The target is an Acinetobacter protein containing a DNA-binding helix-turn-helix domain. Its site is a largely helical surface, where leucine, isoleucine and other nonpolar side chains lie among charged neighbors.

Target sequence: MNMPTDIQAAVDVLYNELDQLKNKMISDHCFTNDEAEQLEFLVAKAIKYGELVAKRDATGTNIILRESNIDEALDLSPSAVQEVLNHVQDVVISKALVLTRGNATKAAELIGWNRGTFAKRKNRLR

Starting binder, a three-helix miniprotein of 70 residues: MSKKEEYEKMFDELIKELKKIRKSNPGNLAGIKFVKKSLREMIGKSGKDAKEMLKILYEKLDELIEEEEQ

Here is the predicted structure of the unmutated complex.
């Protein structure tokens, strides 16, 4: 799979562009200092969030949920926390379906979920 | 060049780099969606001039996400 190096180069350029944008926002007085910092902070947090998702995907068939992954998500937003929870659920659903040869009723039973809840979650995340 | 055009140009450069990050790691679409969602909240709290500029960025992020989901 192509490398974190390509991502890091783009991230480095992005951070430089964010700094230039922040300086212009403050200099022009179109934004408050707080607004300029919030935008820079927001994009920086989005990069960290994308790194979390990339780490999740790079582990392949294994789930490794570390405290640092949770700490990073909590530092970002409620949406980031939900994405961590969703990823665990998606892997569990996928594995249950493999084990039951695609039988959703048996898969739901295997993981202890209501069949309706299982169907909703399975449908929303492909 | 107007201030609006200057910001629009800088936003285009940010979108360009976000596209590269997304192409290097398909999972980064979630990060881009996070930016859009958080920007919506920021726009709601911002003054009139800032709102106008941030809405331009919001639209560009929305276009990027739509391209990826087709």
């Amino acid at each position: 799979m192509n490398m974190p190096t390509d991502i890091q180069a783009a991230v480095d350029v992005l951070y430089n562009e964010l700094d230039q944008l922040k300086n212009k926002m403050i200099s022009d007085h179109c934004f408050t200092n707080d607004e300029a910092e919030q935008l820079e902070f927001l994009v920086a947090k989005a990069i960290k969030y994308g790194e979390l998702v990339a780490k999740r995907d790079a582990t392949g068939t294994n789930i490794i949920l570390r405290e640092s992954n949770i700490d990073e998500a909590l530092d970002l937003s409620p949406s980031a926390v939900q994405e961590v929870l969703n990823h665990v659920q998606d892997v569990v659903i996928s594995k249950a379906l493999v084990l039951t040869r695609g039988n959703a009723t048996k898969a739901a039973e295997l993981i202890g979920w209501n069949r309706g809840t299982f169907a909703k979650r399975k449908n929303r995340l492909r | 060049m107007s201030k609006k055009e200057e910001y629009e140009k800088m936003f285009d450069e940010l979108i360009k780099e976000l596209k590269k990050i997304r192409k290097s790691n398909p999972g980064n679409l979630a990060g881009i969606k996070f930016v859009k969602k958080s920007l919506r909240e920021m726009i709601g709290k911002s003054g009139k001039d800032a709102k106008e500029m941030l809405k331009i960025l919001y639209e560009k992020l929305d276009e990027l996400i739509e391209e990826e989901e087709q």

Every structure and binding outcome described here is computed rather than measured.

The binder's first helix runs along the target from Cys30 to Ile7. Its second helix covers target Leu42 and Ala46, and its third meets Phe31 and Leu39. Each candidate is made from, and compared with, the parent sequence, meaning the best design so far.

## Candidate 1: positions 14 and 27

Should the binder carry p.Leu14Phe/p.Gly27Pro, its predicted affinity falls. Binder Leu14, in the first helix, rests against target Glu17 and Leu18, while Gly27 only grazes Val53. The variant has no reliable bound model. The ring may crowd the interface, or proline may strain the start of the second helix.

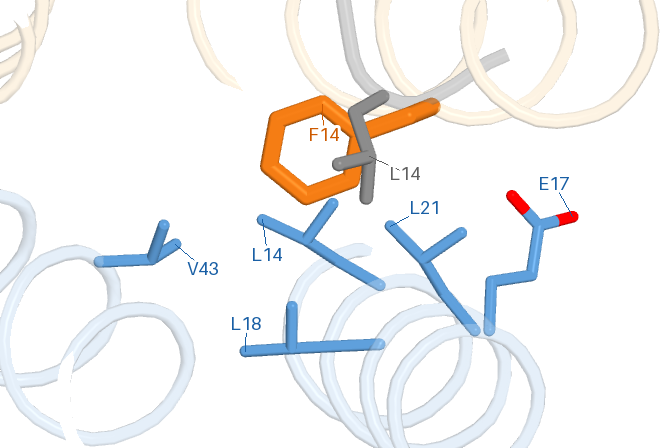
The p.Leu14Phe swap, with the old side chain in gray, the new in orange, and target residues including Glu17 and Leu18 in blue. These views use one predicted model apiece and draw its polar contacts as dashes; a bond that most other predictions lack is treated as absent in the text.

## Candidate 2: positions 7, 13, 35 and 39

Applied to this binder, p.Tyr7Asp/p.Glu13Arg/p.Val35Ser/p.Leu39Tyr yields a looser predicted complex, of uncertain geometry. In the parent sequence, Tyr7 lies across target Leu21, Lys24, Met25 and Phe31, hydrogen bonding to Asp28 and the Lys24 backbone. Aspartate would surrender the ring and bring negative charge toward Asp28. Serine may also weaken the nonpolar fit that binder Val35 makes with target Leu42 and Ala46.

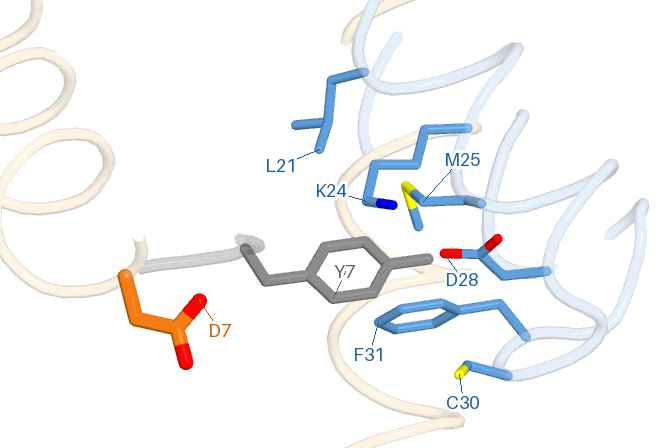
The p.Tyr7Asp swap, overlaid on the parent's pose, near target Leu21, Lys24 and Asp28.

## Candidate 3: positions 14 and 35

For the change p.Leu14Phe/p.Val35Ile, the computed verdict is destabilizing for binding. Both swaps enlarge nonpolar side chains already touching the target, at Leu18 and Leu42 respectively. No dependable pose emerges, so overfilling is only an inference, and either swap could be responsible.

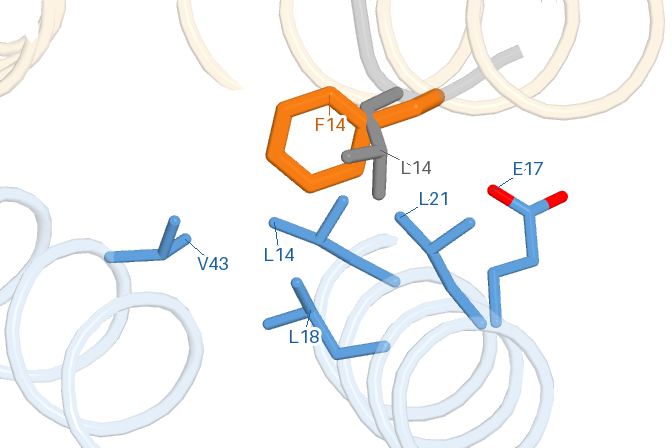
The p.Leu14Phe swap beside target Leu14, Glu17 and Leu18.

## Candidate 4: positions 7, 14, 50 and 54

Judged against the parent sequence, the p.Tyr7Ile/p.Leu14Trp/p.Ala50Ser/p.Leu54Phe variant's modelled hold is far looser, and its placement is unresolved. Isoleucine cannot supply the tyrosine's hydrogen bonds, and tryptophan adds considerable bulk. Binder Ala50 and Leu54 both meet target Phe31, so changing them may disturb the third helix's fit as well.

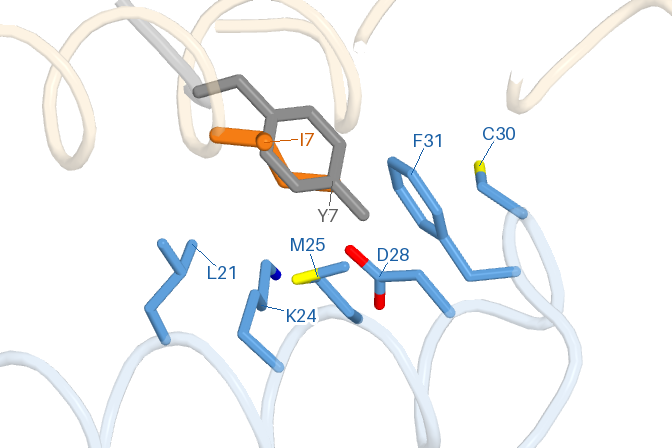
The p.Tyr7Ile swap with target Lys24, Met25, Asp28 and Phe31.

## Candidate 5: positions 34 and 39

The pair p.Phe34Ser/p.Leu39Val is predicted to leave complex formation about unaffected. Binder Phe34, on the second helix, spreads over target Leu42, Lys45, Ala46, Tyr49 and Ser77, whereas serine makes no lasting contact. Binder position 39 stays marginal, Val35 loses target Ala46, and Asp49 gains target Cys30. The ring's broad footprint seems dispensable, although compensation is possible. The starting design remains the parent sequence.

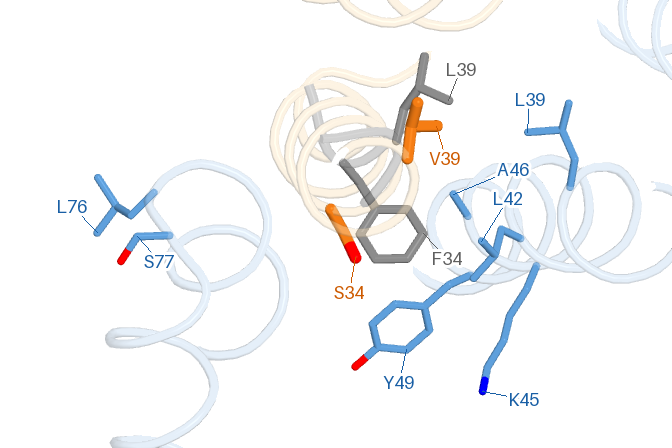
The p.Phe34Ser/p.Leu39Val swaps with target Leu39, Leu42 and Tyr49.

## Candidate 6: positions 11 and 18

Benchmarked against the parent sequence, p.Phe11Asn/p.Leu18Gln ranks far lower for predicted binding. Binder Phe11 sits against target Leu21, and binder Leu18 brushes Leu14 and Ile47. The variant cannot be placed with confidence. Polar amides on this face of the first helix may undermine both the interface and the binder's own core.

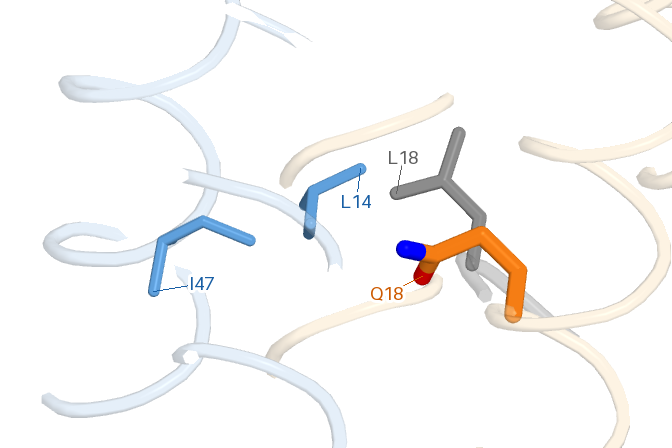
The p.Leu18Gln swap, overlaid on the parent's pose, near target Leu14 and Ile47.

## Candidate 7: positions 3, 11, 28 and 30

Should the binder carry p.Lys3His/p.Phe11Val/p.Asn28Tyr/p.Ala30Gln, its affinity is expected to fall sharply. Binder Lys3 originally meets target Asp28 and Cys30, while Asn28 and Ala30 lie against target Gly50 and Tyr49. Larger residues may fit poorly at the latter patch, and valine offers target Leu21 less surface than phenylalanine. There is no trustworthy pose to test either idea.

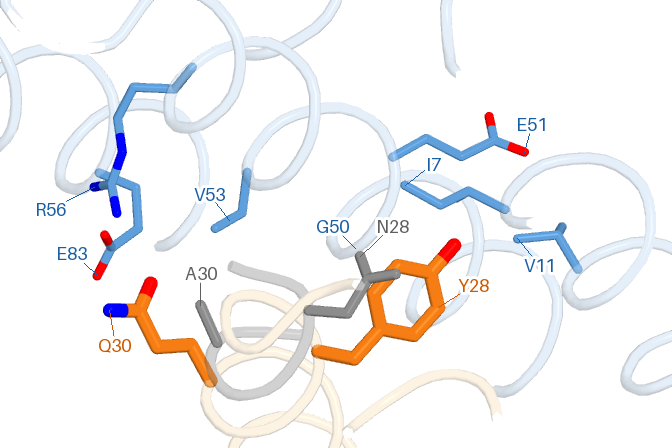
The p.Asn28Tyr/p.Ala30Gln swaps near target Gly50, Glu51 and Val53.

## Candidate 8: positions 7, 13, 28 and 30

Introducing p.Tyr7Asp/p.Glu13Arg/p.Asn28Gly/p.Ala30Val yields a much looser binder by prediction, with no settled pose. Aspartate again replaces the ring beside target Asp28. Glycine and valine, both less favorable in helices than the residues they replace, may also unsettle the second helix opposite target Tyr49 and Gly50.

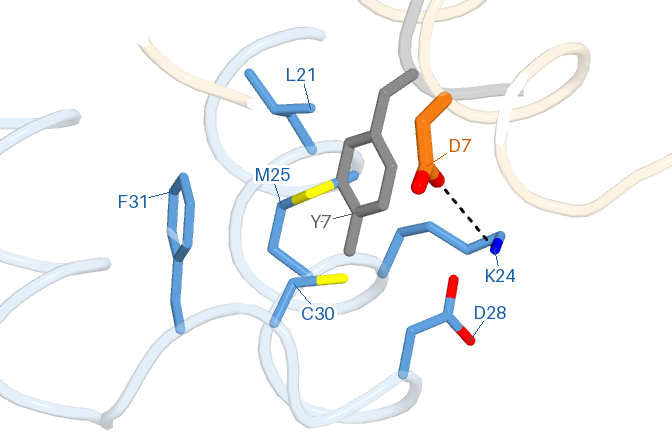
The p.Tyr7Asp swap with target Met25, Asp28 and Phe31.

## Candidate 9: positions 22 and 25

The pair p.Arg22His/p.Asn25Met is predicted to favor complex formation. In the loop after the first helix, binder Asn25 touches target Ile7 and Ala54. Methionine keeps these and extends to Gly50 and Glu51. Position 22 has no persistent contact either way, so the flexible, nonpolar methionine is the likelier contributor, though it is not tested alone. Both swaps enter the parent sequence.

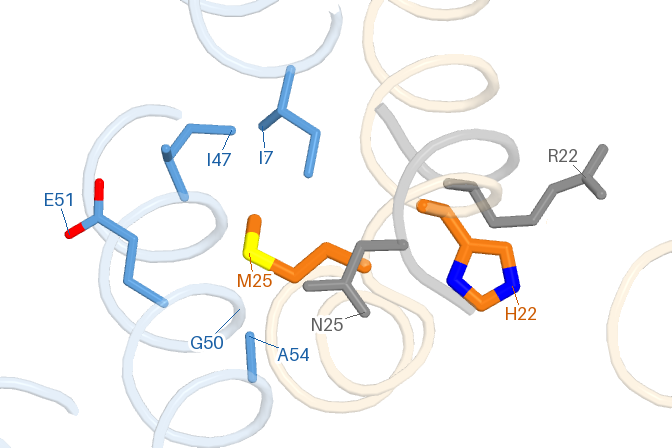
The p.Arg22His/p.Asn25Met swaps with target Ile7, Gly50, Glu51 and Ala54.

## Candidate 10: positions 3 and 50

For p.Lys3Arg/p.Ala50Asp, the computed verdict is strongly destabilizing for binding, and the bound geometry is uncertain. Arginine preserves the positive charge near target Asp28. Aspartate is the more suspect swap, since it puts a carboxylate where binder Ala50 touches the ring of target Phe31.

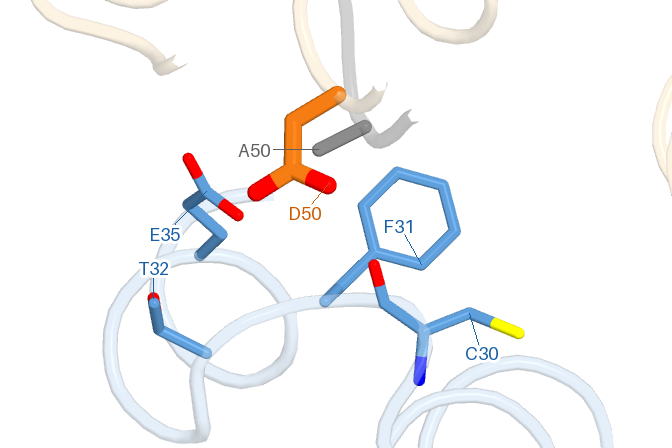
The p.Ala50Asp swap near target Phe31 and Glu35.

## Candidate 11: positions 24 and 28

Judged against the parent sequence, the p.Ser24Gly/p.Asn28Leu variant's modelled hold is firmer. Binder position 28 trades target Gly50 for Ala46 and Ile47, a nonpolar surface that plausibly suits leucine. Glycine retains only a glancing contact with target Ile7, while binder Met25 gains Met3 and releases Ala54. The two swaps are carried forward together.

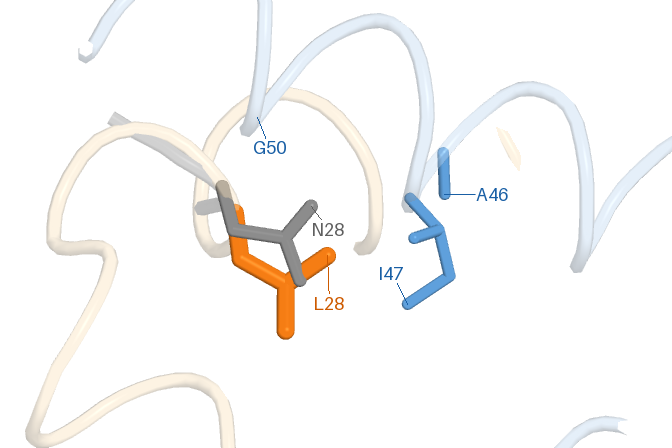
The p.Asn28Leu swap with target Ala46, Ile47 and Gly50.

## Candidate 12: positions 7 and 13

Set against the parent sequence, p.Tyr7Asn/p.Glu13His ranks far lower for predicted binding. Asparagine hydrogen bonds to target Lys24 and touches Met25, but loses Leu21, Phe31 and the bond to Asp28. Histidine scarcely reaches target Glu17. New contacts elsewhere, with target Met25, Cys30 and Glu35, do not make up the difference, suggesting that the tyrosine is hard to replace.

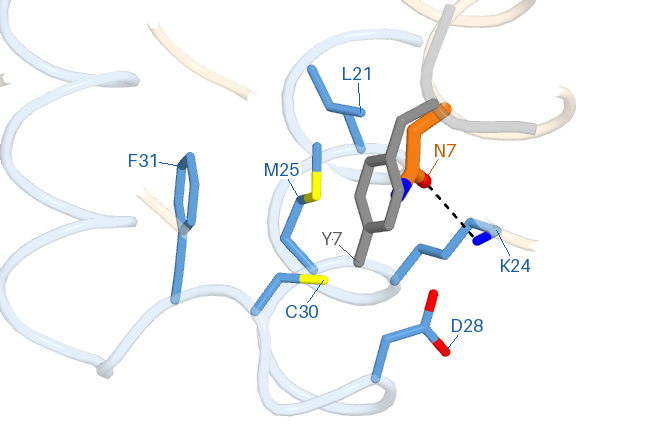
The p.Tyr7Asn swap with target Leu21, Lys24, Met25 and Asp28.

## Candidate 13: positions 13, 14, 34 and 68

Should the binder carry p.Glu13Lys/p.Leu14Ile/p.Phe34Asp/p.Glu68Leu, its predicted affinity rises. Binder Glu13 holds a like charge near target Glu17, whereas lysine rests against that residue with a complementary one. Isoleucine keeps target Leu14 and Leu18 but leaves Glu17, and binder Glu6 no longer sits close to target Asp28.

Binder Phe34 has already lost its contacts in the parent sequence, and neither position 34 nor 68 engages the target before or after. Reduced repulsion is a reasonable explanation, but no swap is isolated. All four are retained.

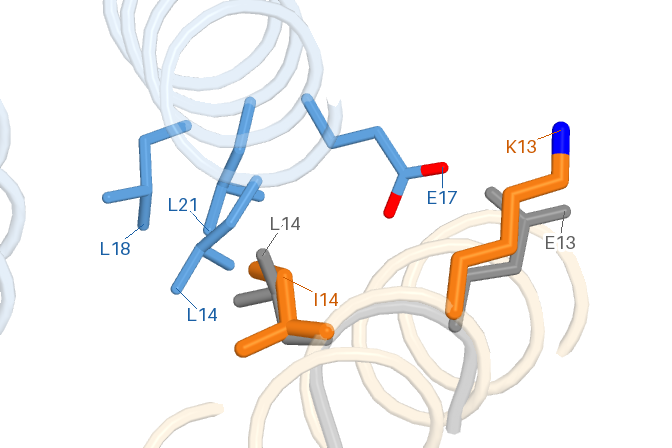
The p.Glu13Lys/p.Leu14Ile swaps with target Leu14, Glu17 and Leu18.

## Candidate 14: positions 6 and 17

Applied to the parent sequence, p.Glu6Gln/p.Glu17Gln yields a binder predicted to be roughly equivalent, and is not adopted. At binder position 6, a salt bridge to target Lys24 becomes a hydrogen bond. Binder Gln17 keeps target Val13 and Leu14 while shedding a like charge near target Glu17, which binder Lys13 no longer touches. These effects may cancel, or each may be small.

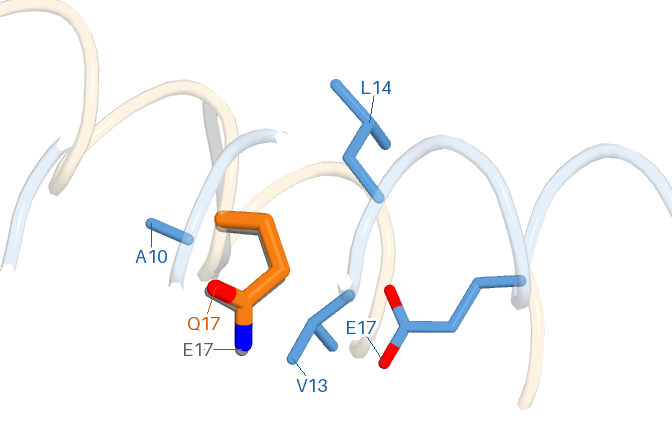
The p.Glu17Gln swap with target Val13, Leu14 and Glu17.

## Candidate 15: positions 17 and 53

For p.Glu17Gln/p.Met53Leu, the computed verdict is about neutral for binding. Glutamine again preserves the packing, and leucine meets target Phe31 as binder Met53 does. Either nonpolar side chain appears adequate there, and the parent sequence stands.

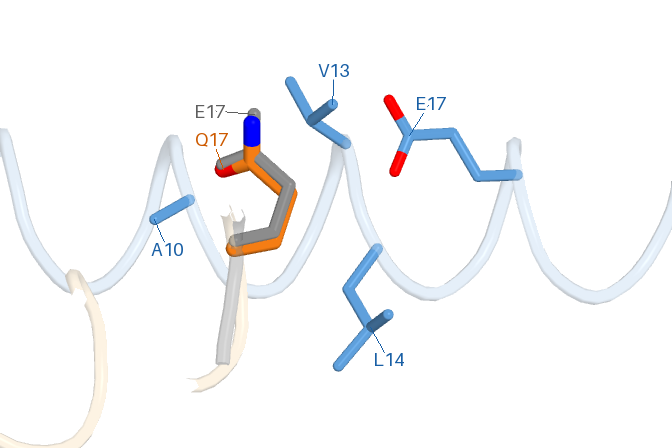
The p.Glu17Gln swap near target Ala10, Val13 and Leu14.

## Candidate 16: positions 17 and 66

The p.Glu17Gln/p.Glu66Lys variant's modelled hold is neither clearly firmer nor looser than that of the parent sequence. Binder position 66 makes no stable target contact with either charge, and Lys13 again loses target Glu17. Neutralizing binder position 17 thus shows no net benefit in three different pairings. Neither swap is kept.

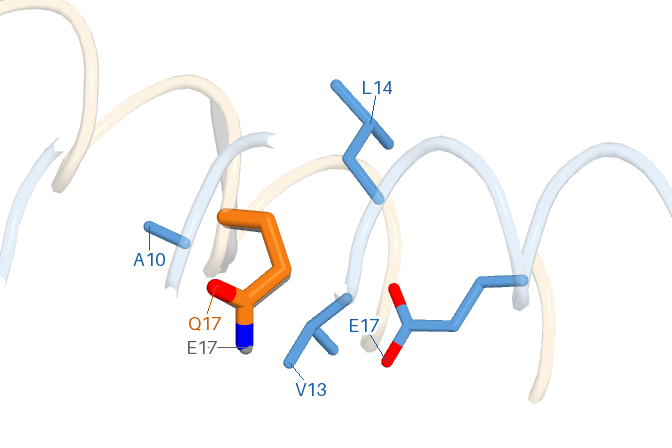
The p.Glu17Gln swap beside target Leu14 and Glu17.

## Candidate 17: positions 12 and 57

The pair p.Asp12Asn/p.Leu57Phe is expected to leave complex formation essentially unaffected. Binder position 12 stays off the interface. In the third helix, phenylalanine keeps the leucine's contact with target Leu39 and adds Val43. The ring apparently has room but brings no clear advantage, so the parent sequence is unchanged.

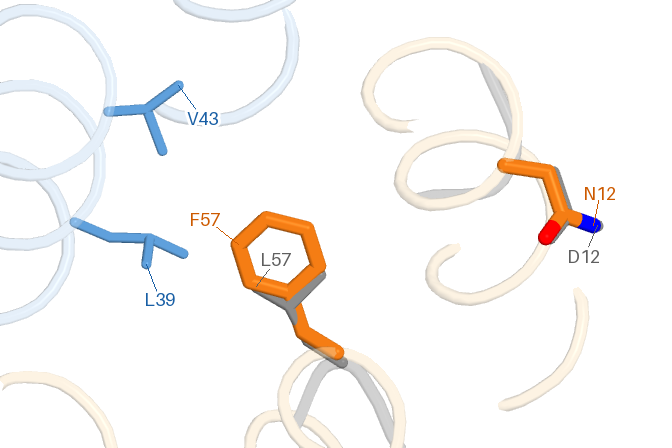
The p.Asp12Asn/p.Leu57Phe swaps with target Leu39 and Val43.

## The resulting binder

Candidate 13 is the best design overall, with predicted binding far better than at the start and a confidently modelled interface. It carries p.Glu13Lys/p.Leu14Ile/p.Arg22His/p.Ser24Gly/p.Asn25Met/p.Asn28Leu/p.Phe34Asp/p.Glu68Leu.

Final sequence: MSKKEEYEKMFDKIIKELKKIHKGMPGLLAGIKDVKKSLREMIGKSGKDAKEMLKILYEKLDELIEELEQ

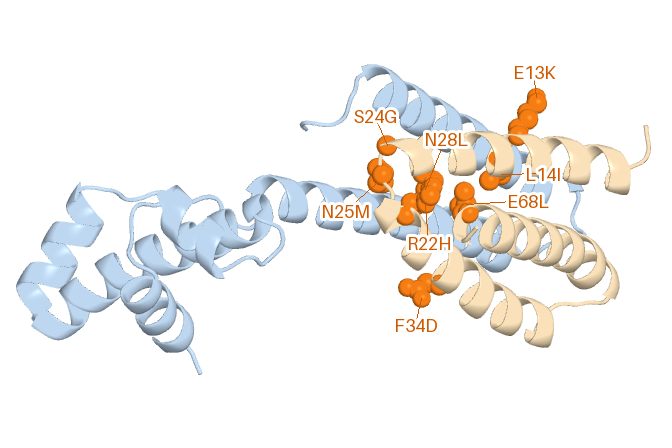
The whole final complex, with the target pale blue, the binder pale orange, and side chains that differ from the start as orange spheres.

Because every candidate combines swaps, preferences at single positions are inferences. The predictions favor a nonpolar face on the binder's first helix, made of Met10, Phe11, Ile14, Leu18 and Ile21, alongside Tyr7, which both packs and hydrogen bonds to target Asp28. They also favor methionine at binder position 25, leucine at 28, and lysine at 13 opposite target Glu17. Arginine at 13 appears only in poorer candidates that also lack Tyr7. Binder Val35 covers target Leu42, and the nonpolar residues at 50, 53 and 54 gather around target Phe31.

The models tolerate polar residues at binder position 34, glutamine at 6 and 17, leucine at 53 and phenylalanine at 57. They argue against replacing Tyr7, placing an aromatic ring at 14, shrinking Phe11, making 11 and 18 polar, or setting a negative charge at 50 against target Phe31.